The target is a tail fiber assembly protein from Enterobacterales.

Target sequence: DKWDGEKWVTDTEAQHGTAVEAAEAQRQSLIDAAMASISLIQLKLQAGRKPTQAETTRLNAVLDYIDAVTATDTSTAPDVIWPELPEA

Starting binder: NNHPSPAERMPNAVADQYAGFFLVLGQMAKQIGNEALLRNLHRRFEYLARRGPLPAAARRRLRAFRRLMQ

All structures and binding changes here come from a model's predictions for each variant, not from measurements.

Problem: The binder's Gln17 goes to Val and Leu37 to Met. Gln17, in helix 1, hydrogen-bonds to target Asp32 and lies against Met35; Leu37, in helix 2, contacts target Leu59. In predicted binding, is this mutant an improvement or a regression over the start?

Solution: A regression, and the model cannot place the binder reliably. Losing the hydrogen bond may contribute. The start remains the running best.

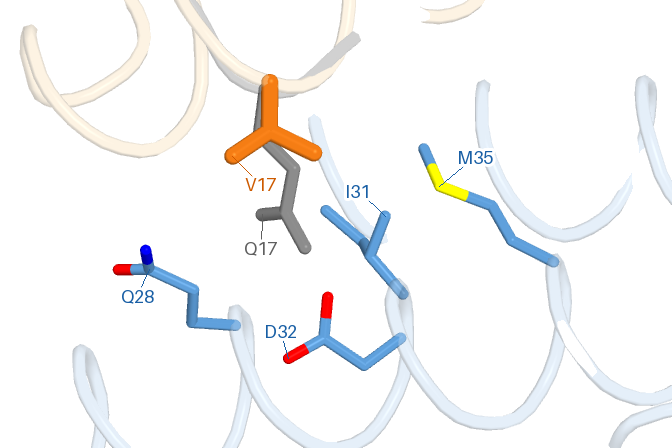
Gln17 to Val, overlaid on the earlier pose, with the old side chain gray, the new one orange, and target residues including Asp32 and Met35 blue. Dashes in these pictures mark polar contacts in a single prediction; the discussion ignores those that don't recur across predictions.

Problem: In helix 1, Met10 grazes target Thr70, while Tyr18 meets target Met35 and Ile66 and hydrogen-bonds to Asp67. Following Met10 to Ser and Tyr18 to Trp, how does the binder compare with the running best?

Solution: It is predicted to bind worse, with no dependable pose. Tryptophan may be too bulky here, though neither mutation is tested alone.

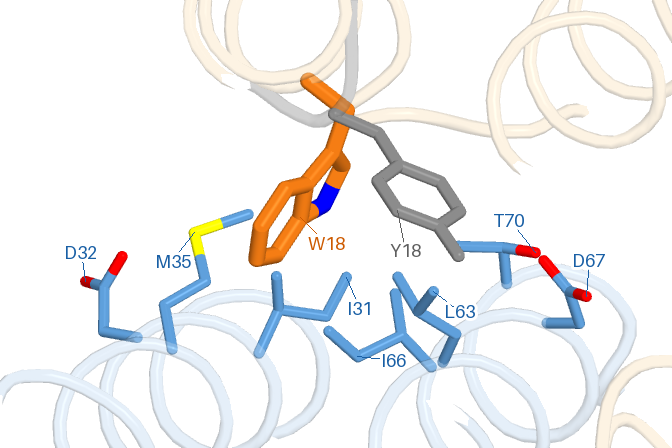
Tyr18 to Trp, overlaid on the earlier pose, near target Met35, Ile66 and Asp67.

Problem: Arg51, in helix 2, rests against target Thr70 and Ala71 and hydrogen-bonds to the Thr70 backbone. Is Arg51 to Gln an upgrade for binding?

Solution: No, the prediction is a sideways move. Glutamine makes no lasting contact, which suggests that the arginine's contacts are dispensable.

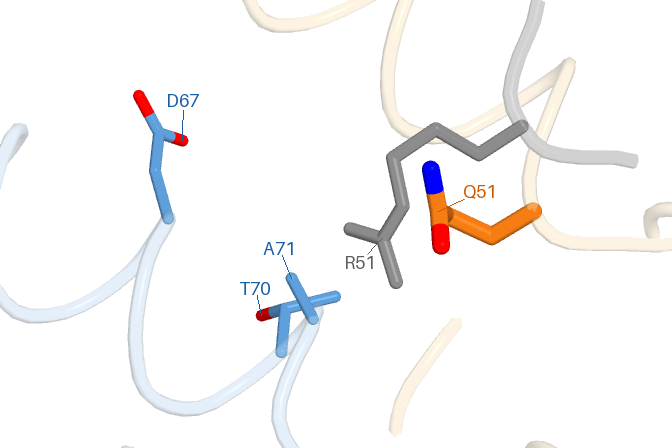
Arg51 to Gln beside target Thr70 and Ala71.

Problem: Arg44, in helix 2, leans on target Leu63 and forms salt bridges with Asp64 and Asp67. Is Arg44 to Met tolerated without loss of predicted affinity?

Solution: No, predicted affinity is lost, and the binder's placement becomes uncertain. Methionine is long but uncharged, so the acidic patch probably needs a positive partner.

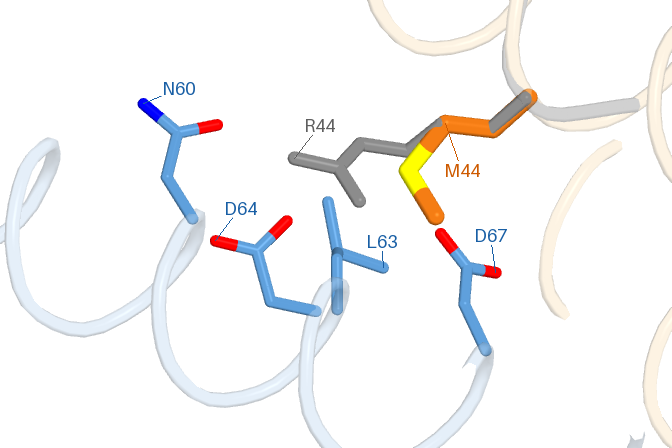
Arg44 to Met, overlaid on the earlier pose, near target Leu63, Asp64 and Asp67.

Problem: The binder's Gln17, which touches target Asp32 and Met35, goes to Ile. Is this an improvement or a regression in modelled binding?

Solution: A regression, without a trustworthy pose. Like valine, isoleucine is branched and nonpolar, and the likely cost is the hydrogen bond to Asp32.

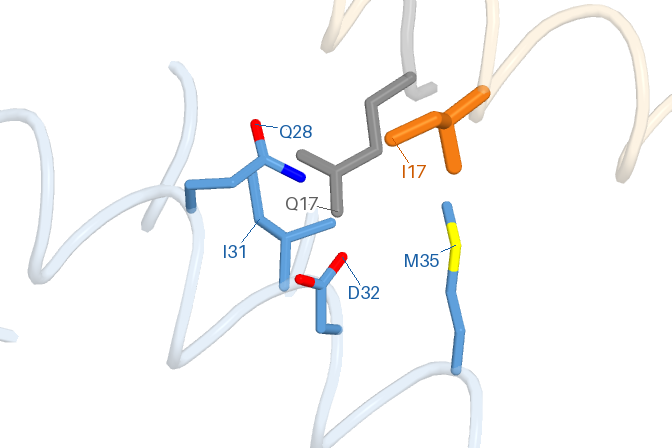
Gln17 to Ile beside target Asp32 and Met35.

Problem: Gln17 to Ile now comes with Arg51 to Gln, replacing the binder side chains that hydrogen-bond to target Asp32 and Thr70. How does this mutant compare with the running best?

Solution: It is expected to bind worse, and its pose is unresolved. The single mutants point to position 17 as the cause.

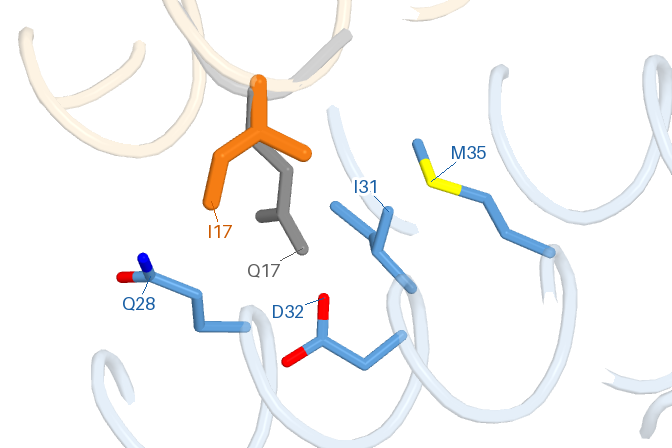
Gln17 to Ile, overlaid on the earlier pose, near target Gln28, Ile31, Asp32 and Met35.

Problem: Ala7, early in helix 1, has no consistent contact with the target. Is Ala7 to Asn an upgrade?

Solution: No, computed binding moves sideways. Asparagine only brushes target Arg27 and Thr74, apparently too lightly to matter.

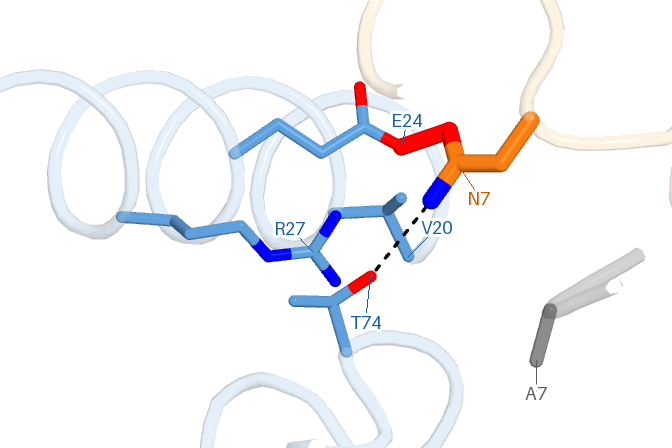
Ala7 to Asn near target Arg27 and Thr74, with the old binder overlaid on the new pose.

Problem: The binder's His3 sits in a loop without a regular partner, and Leu25, in helix 1, skims target Gln42 and Leu45. Are His3 to Ile and Leu25 to Lys tolerated together?

Solution: No, modelled affinity falls, and no clear pose emerges. A charge near the target's nonpolar side chains may be costly, but the mutations cannot be judged separately.

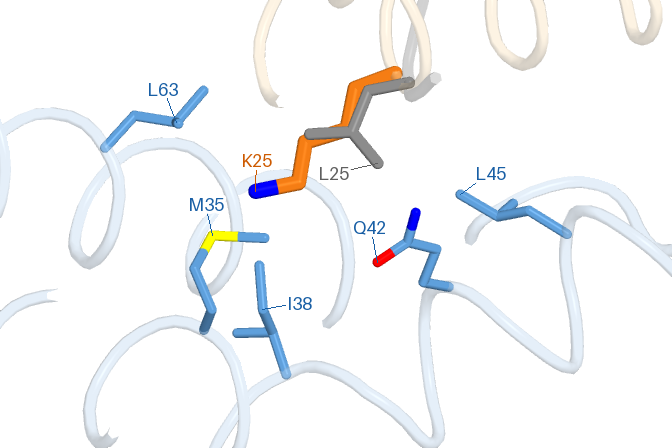
Leu25 to Lys near target Gln42, Leu45 and Leu63.

Problem: Val24, in helix 1, lightly touches target Gln42. In predicted binding, is Val24 to Asp an improvement or a regression?

Solution: A large improvement, and this mutant becomes the running best. Aspartate itself holds no stable contact, but binder Phe21 now reaches target Leu63, and binder Leu25 settles against target Gln42. The benefit may be indirect, through a shift in how the helix sits.

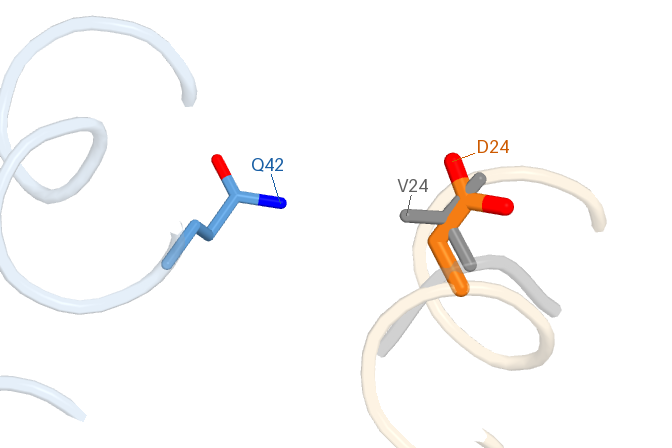
Val24 to Asp beside target Gln42.

Problem: Gln31, late in helix 1, makes no sustained target contact. Following Gln31 to Tyr, how does the binder compare with the running best?

Solution: It is predicted to bind worse. Tyrosine meets target Gly48, while binder Arg51 loses its hydrogen bond to target Thr70. That bond seemed dispensable earlier, so the contacts leave the decline unexplained.

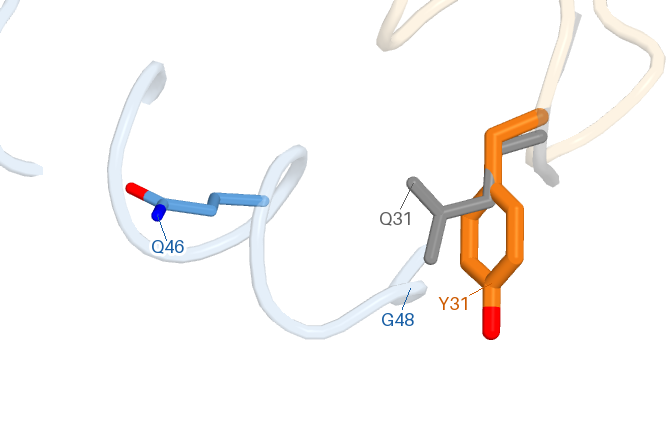
Gln31 to Tyr near target Gln46 and Gly48.

Problem: Pro11, in helix 1, lies against target Arg27. Is Pro11 to Arg an upgrade?

Solution: Yes, a large predicted upgrade, and it is carried forward. Arginine lies along target Glu24 and forms a salt bridge with it. Binder Pro6 and Met10 gain contact with target Glu21, and Met10 also with Glu24. Binder Met10 and Phe21 leave target Thr70 and Ile66, respectively, and binder Arg51 loses its hydrogen bond. Charge pairing probably helps, and removing proline may also steady the helix.

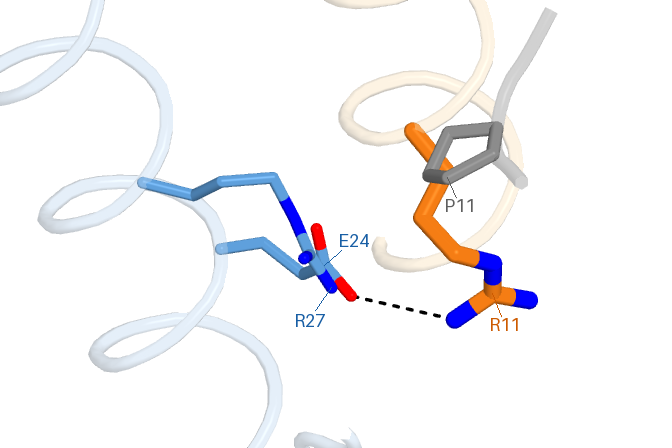
Pro11 to Arg beside target Glu24 and Arg27.

Problem: Phe21, in helix 1, contacts target Met35, Ile38, Gln42 and Leu63; Tyr47, in helix 2, has no regular partner. Are Phe21 to Leu and Tyr47 to Arg tolerated together?

Solution: Yes, and predicted affinity even improves, so both are kept. Leucine retains target Met35 and Ile38, and arginine forms a salt bridge with target Asp67. Binder Tyr18 also presses against Asp67, while binder Met10 leaves target Glu21. The salt bridge is a plausible cause, but neither mutation is isolated.

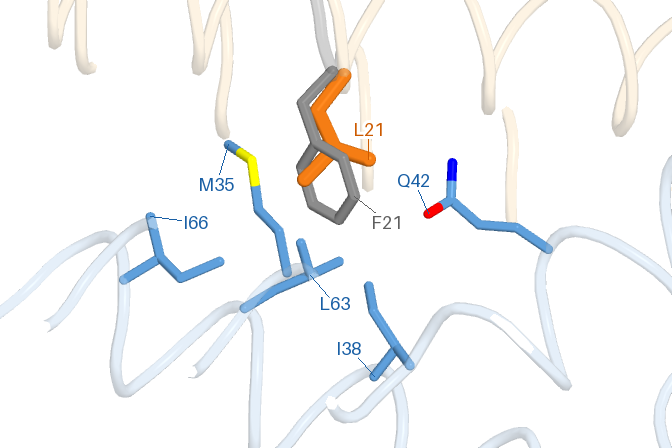
Phe21 to Leu among target Met35, Ile38, Gln42 and Leu63.

Problem: The binder's Arg11, paired with target Glu24, goes to Ile. Is this an improvement or a regression in computed binding?

Solution: A large regression. Isoleucine finds no lasting partner, although binder Val14 gains contact with target Ile31. This suggests that position 11 needs arginine's charge and reach, beyond the mere absence of proline.

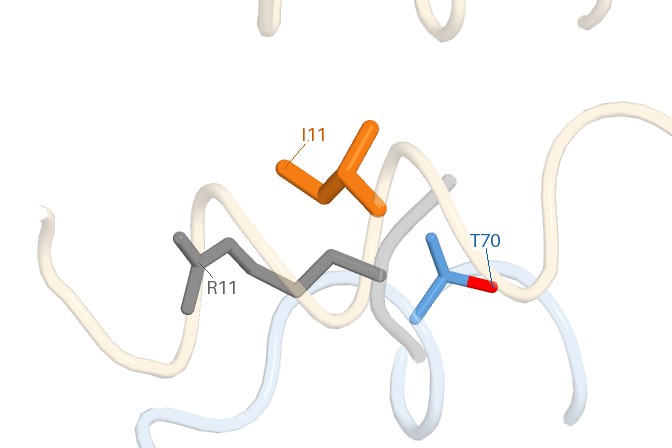
Arg11 to Ile with target Thr70, the old binder overlaid on the new pose.

Problem: Pro6, early in helix 1, rests on target Glu21. Following Pro6 to Ala, how does the binder compare with the running best?

Solution: It is predicted to bind comparably, and proline stays. Alanine keeps the same contact, so the ring seems unnecessary.

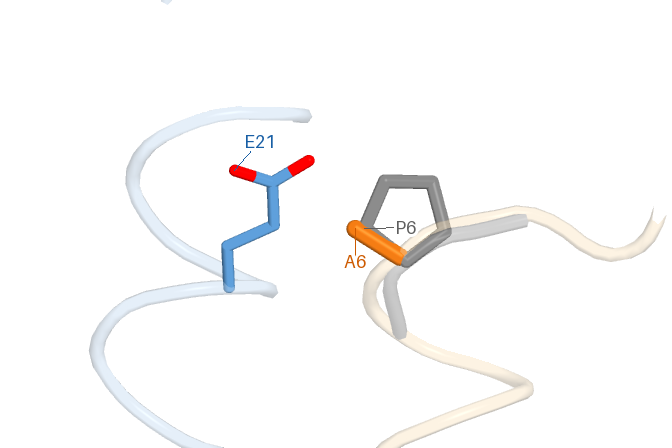
Pro6 to Ala beside target Glu21.

Problem: The binder's Tyr18 contacts target Met35, Ile66 and Asp67, hydrogen-bonding to Asp67 and the Leu63 backbone. Is Tyr18 to Val an upgrade?

Solution: Yes, it is a predicted upgrade and joins the running best. Valine nestles against target Ile31 and Ile66. Binder Arg44 adds packing against target Asp67, while binder Asn40 loses its hydrogen bond to target Asn60. A compact nonpolar side chain probably fits better, consistent with the earlier tryptophan mutant.

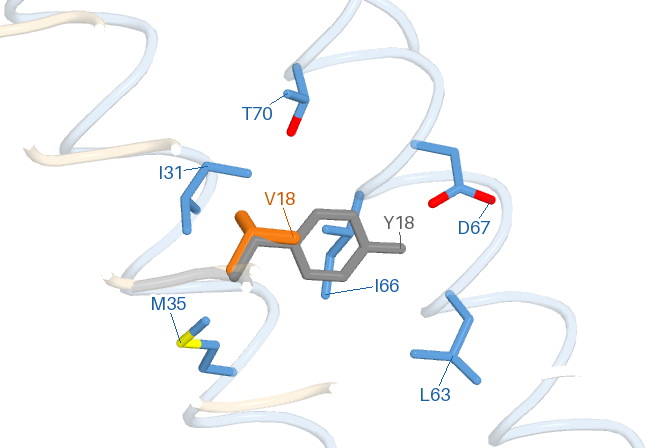
Tyr18 to Val among target Ile31, Met35, Ile66 and Asp67.

Problem: In helix 1, Ala13 grazes target Gln28, and the binder's Met28 lies against target Leu45 and Gln46. Are Ala13 to Gly and Met28 to Phe tolerated together?

Solution: Yes, with modelled affinity about unchanged, though neither is kept. Both new residues preserve the old contacts, so phenylalanine seems to cover this surface much as methionine does.

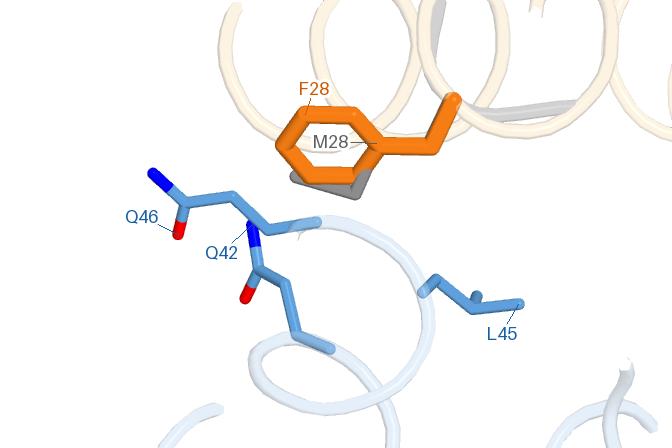
Met28 to Phe beside target Leu45 and Gln46.

Problem: Binder Arg11 pairs with target Glu24, and binder Leu21 touches target Met35. In predicted binding, is Arg11 to Leu with Leu21 to Gln an improvement or a regression?

Solution: A large regression. Leu11 only skims target Glu24 and Arg27, while Gln21 still meets Met35. Binder Gln17 loses contact with target Met35 and its hydrogen bond to Gln28, although binder Asn40 and Leu41 engage target Asn60 and Leu63. The missing salt bridge is a likely cause, as with isoleucine, but polarity at position 21 may add to it.

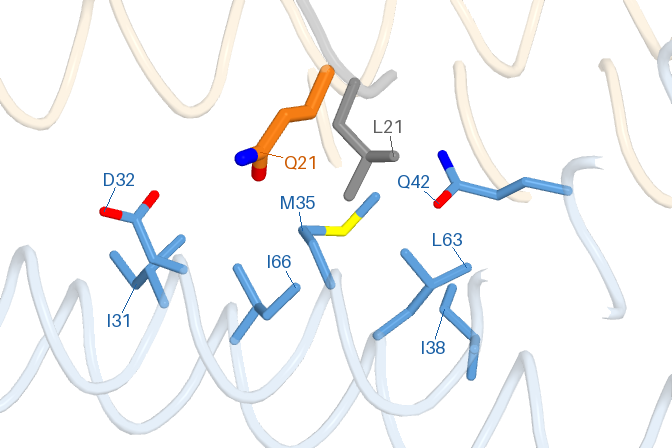
Leu21 to Gln near target Met35, Ile38 and Leu63.

Problem: Ile32, late in helix 1, touches Gly48 in a target loop and makes a backbone hydrogen bond to target Lys50; binder Leu37 contacts target Leu59. Following Ile32 to Arg and Leu37 to Met, how does the binder compare with the running best?

Solution: It is expected to bind comparably, and neither mutation is adopted. Arginine contacts Gly48 and hydrogen-bonds to its backbone, methionine brushes target Leu45 and Leu59, and binder Leu25 trades target Gln42 for Leu63. Gains and losses may cancel.

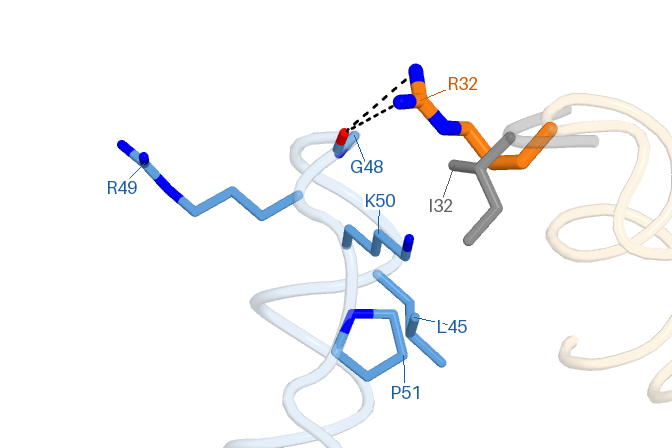
Ile32 to Arg near target Gly48 and Lys50.

Problem: Asn40, in helix 2, lightly touches target Asn60 and Leu63. Is Asn40 to Ser an upgrade?

Solution: No, it is a sideways move in predicted binding, so asparagine stays. Serine grazes Asn60, and binder Phe22 and Leu41 gain contact with target Leu63. Position 40 appears to contribute little.

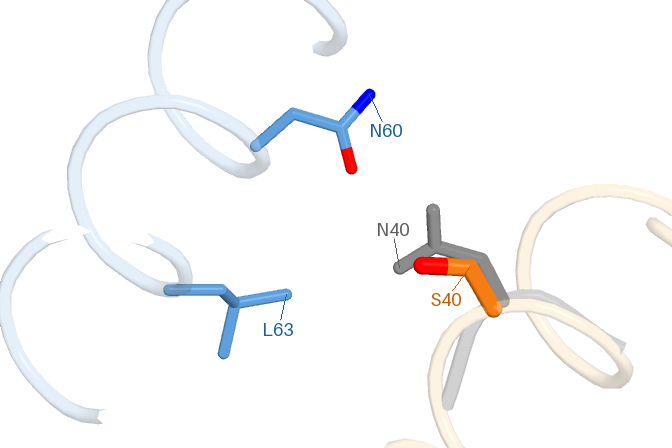
Asn40 to Ser beside target Asn60 and Leu63.

The best design overall carries Pro11 to Arg, Tyr18 to Val, Phe21 to Leu, Val24 to Asp and Tyr47 to Arg. It is predicted to bind far better than the start, with a confidently modelled interface.

Final binder: NNHPSPAERMRNAVADQVAGLFLDLGQMAKQIGNEALLRNLHRRFERLARRGPLPAAARRRLRAFRRLMQ

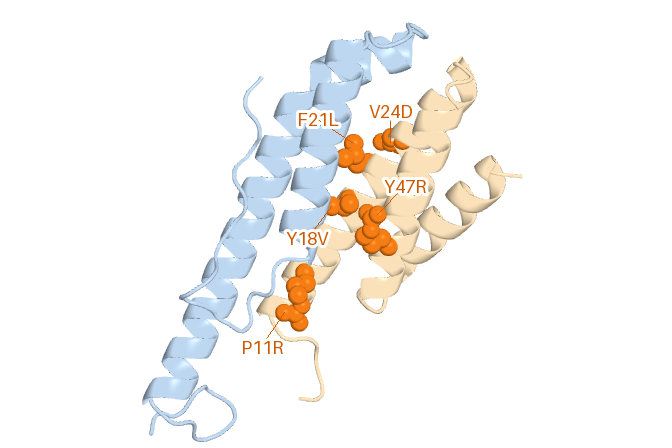
The final complex, with the target pale blue, the binder pale orange and the mutated side chains as orange spheres.

The predictions favor a binder that meets the target's acidic patches with arginine: at position 11 for target Glu24, at 44 for Asp64 and Asp67, and probably at 47 for Asp67. They favor glutamine at 17, hydrogen-bonding to target Gln28 and Asp32, and a compact nonpolar residue at 18 against target Ile31 and Ile66. Nonpolar binder residues at 21, 25, 28 and 37 extend the interface over target Met35, Gln42, Leu45 and Leu59. Aspartate is strongly preferred to valine at 24, despite having no stable contact.

The predictions argue against nonpolar replacements at binder positions 11, 17 and 44, and against tyrosine at 31. Tryptophan at 18 and lysine at 25 are also suspect, though each appears only alongside another mutation. Binder positions 6, 7, 13, 28, 32, 40 and 51 appear to tolerate the changes tried.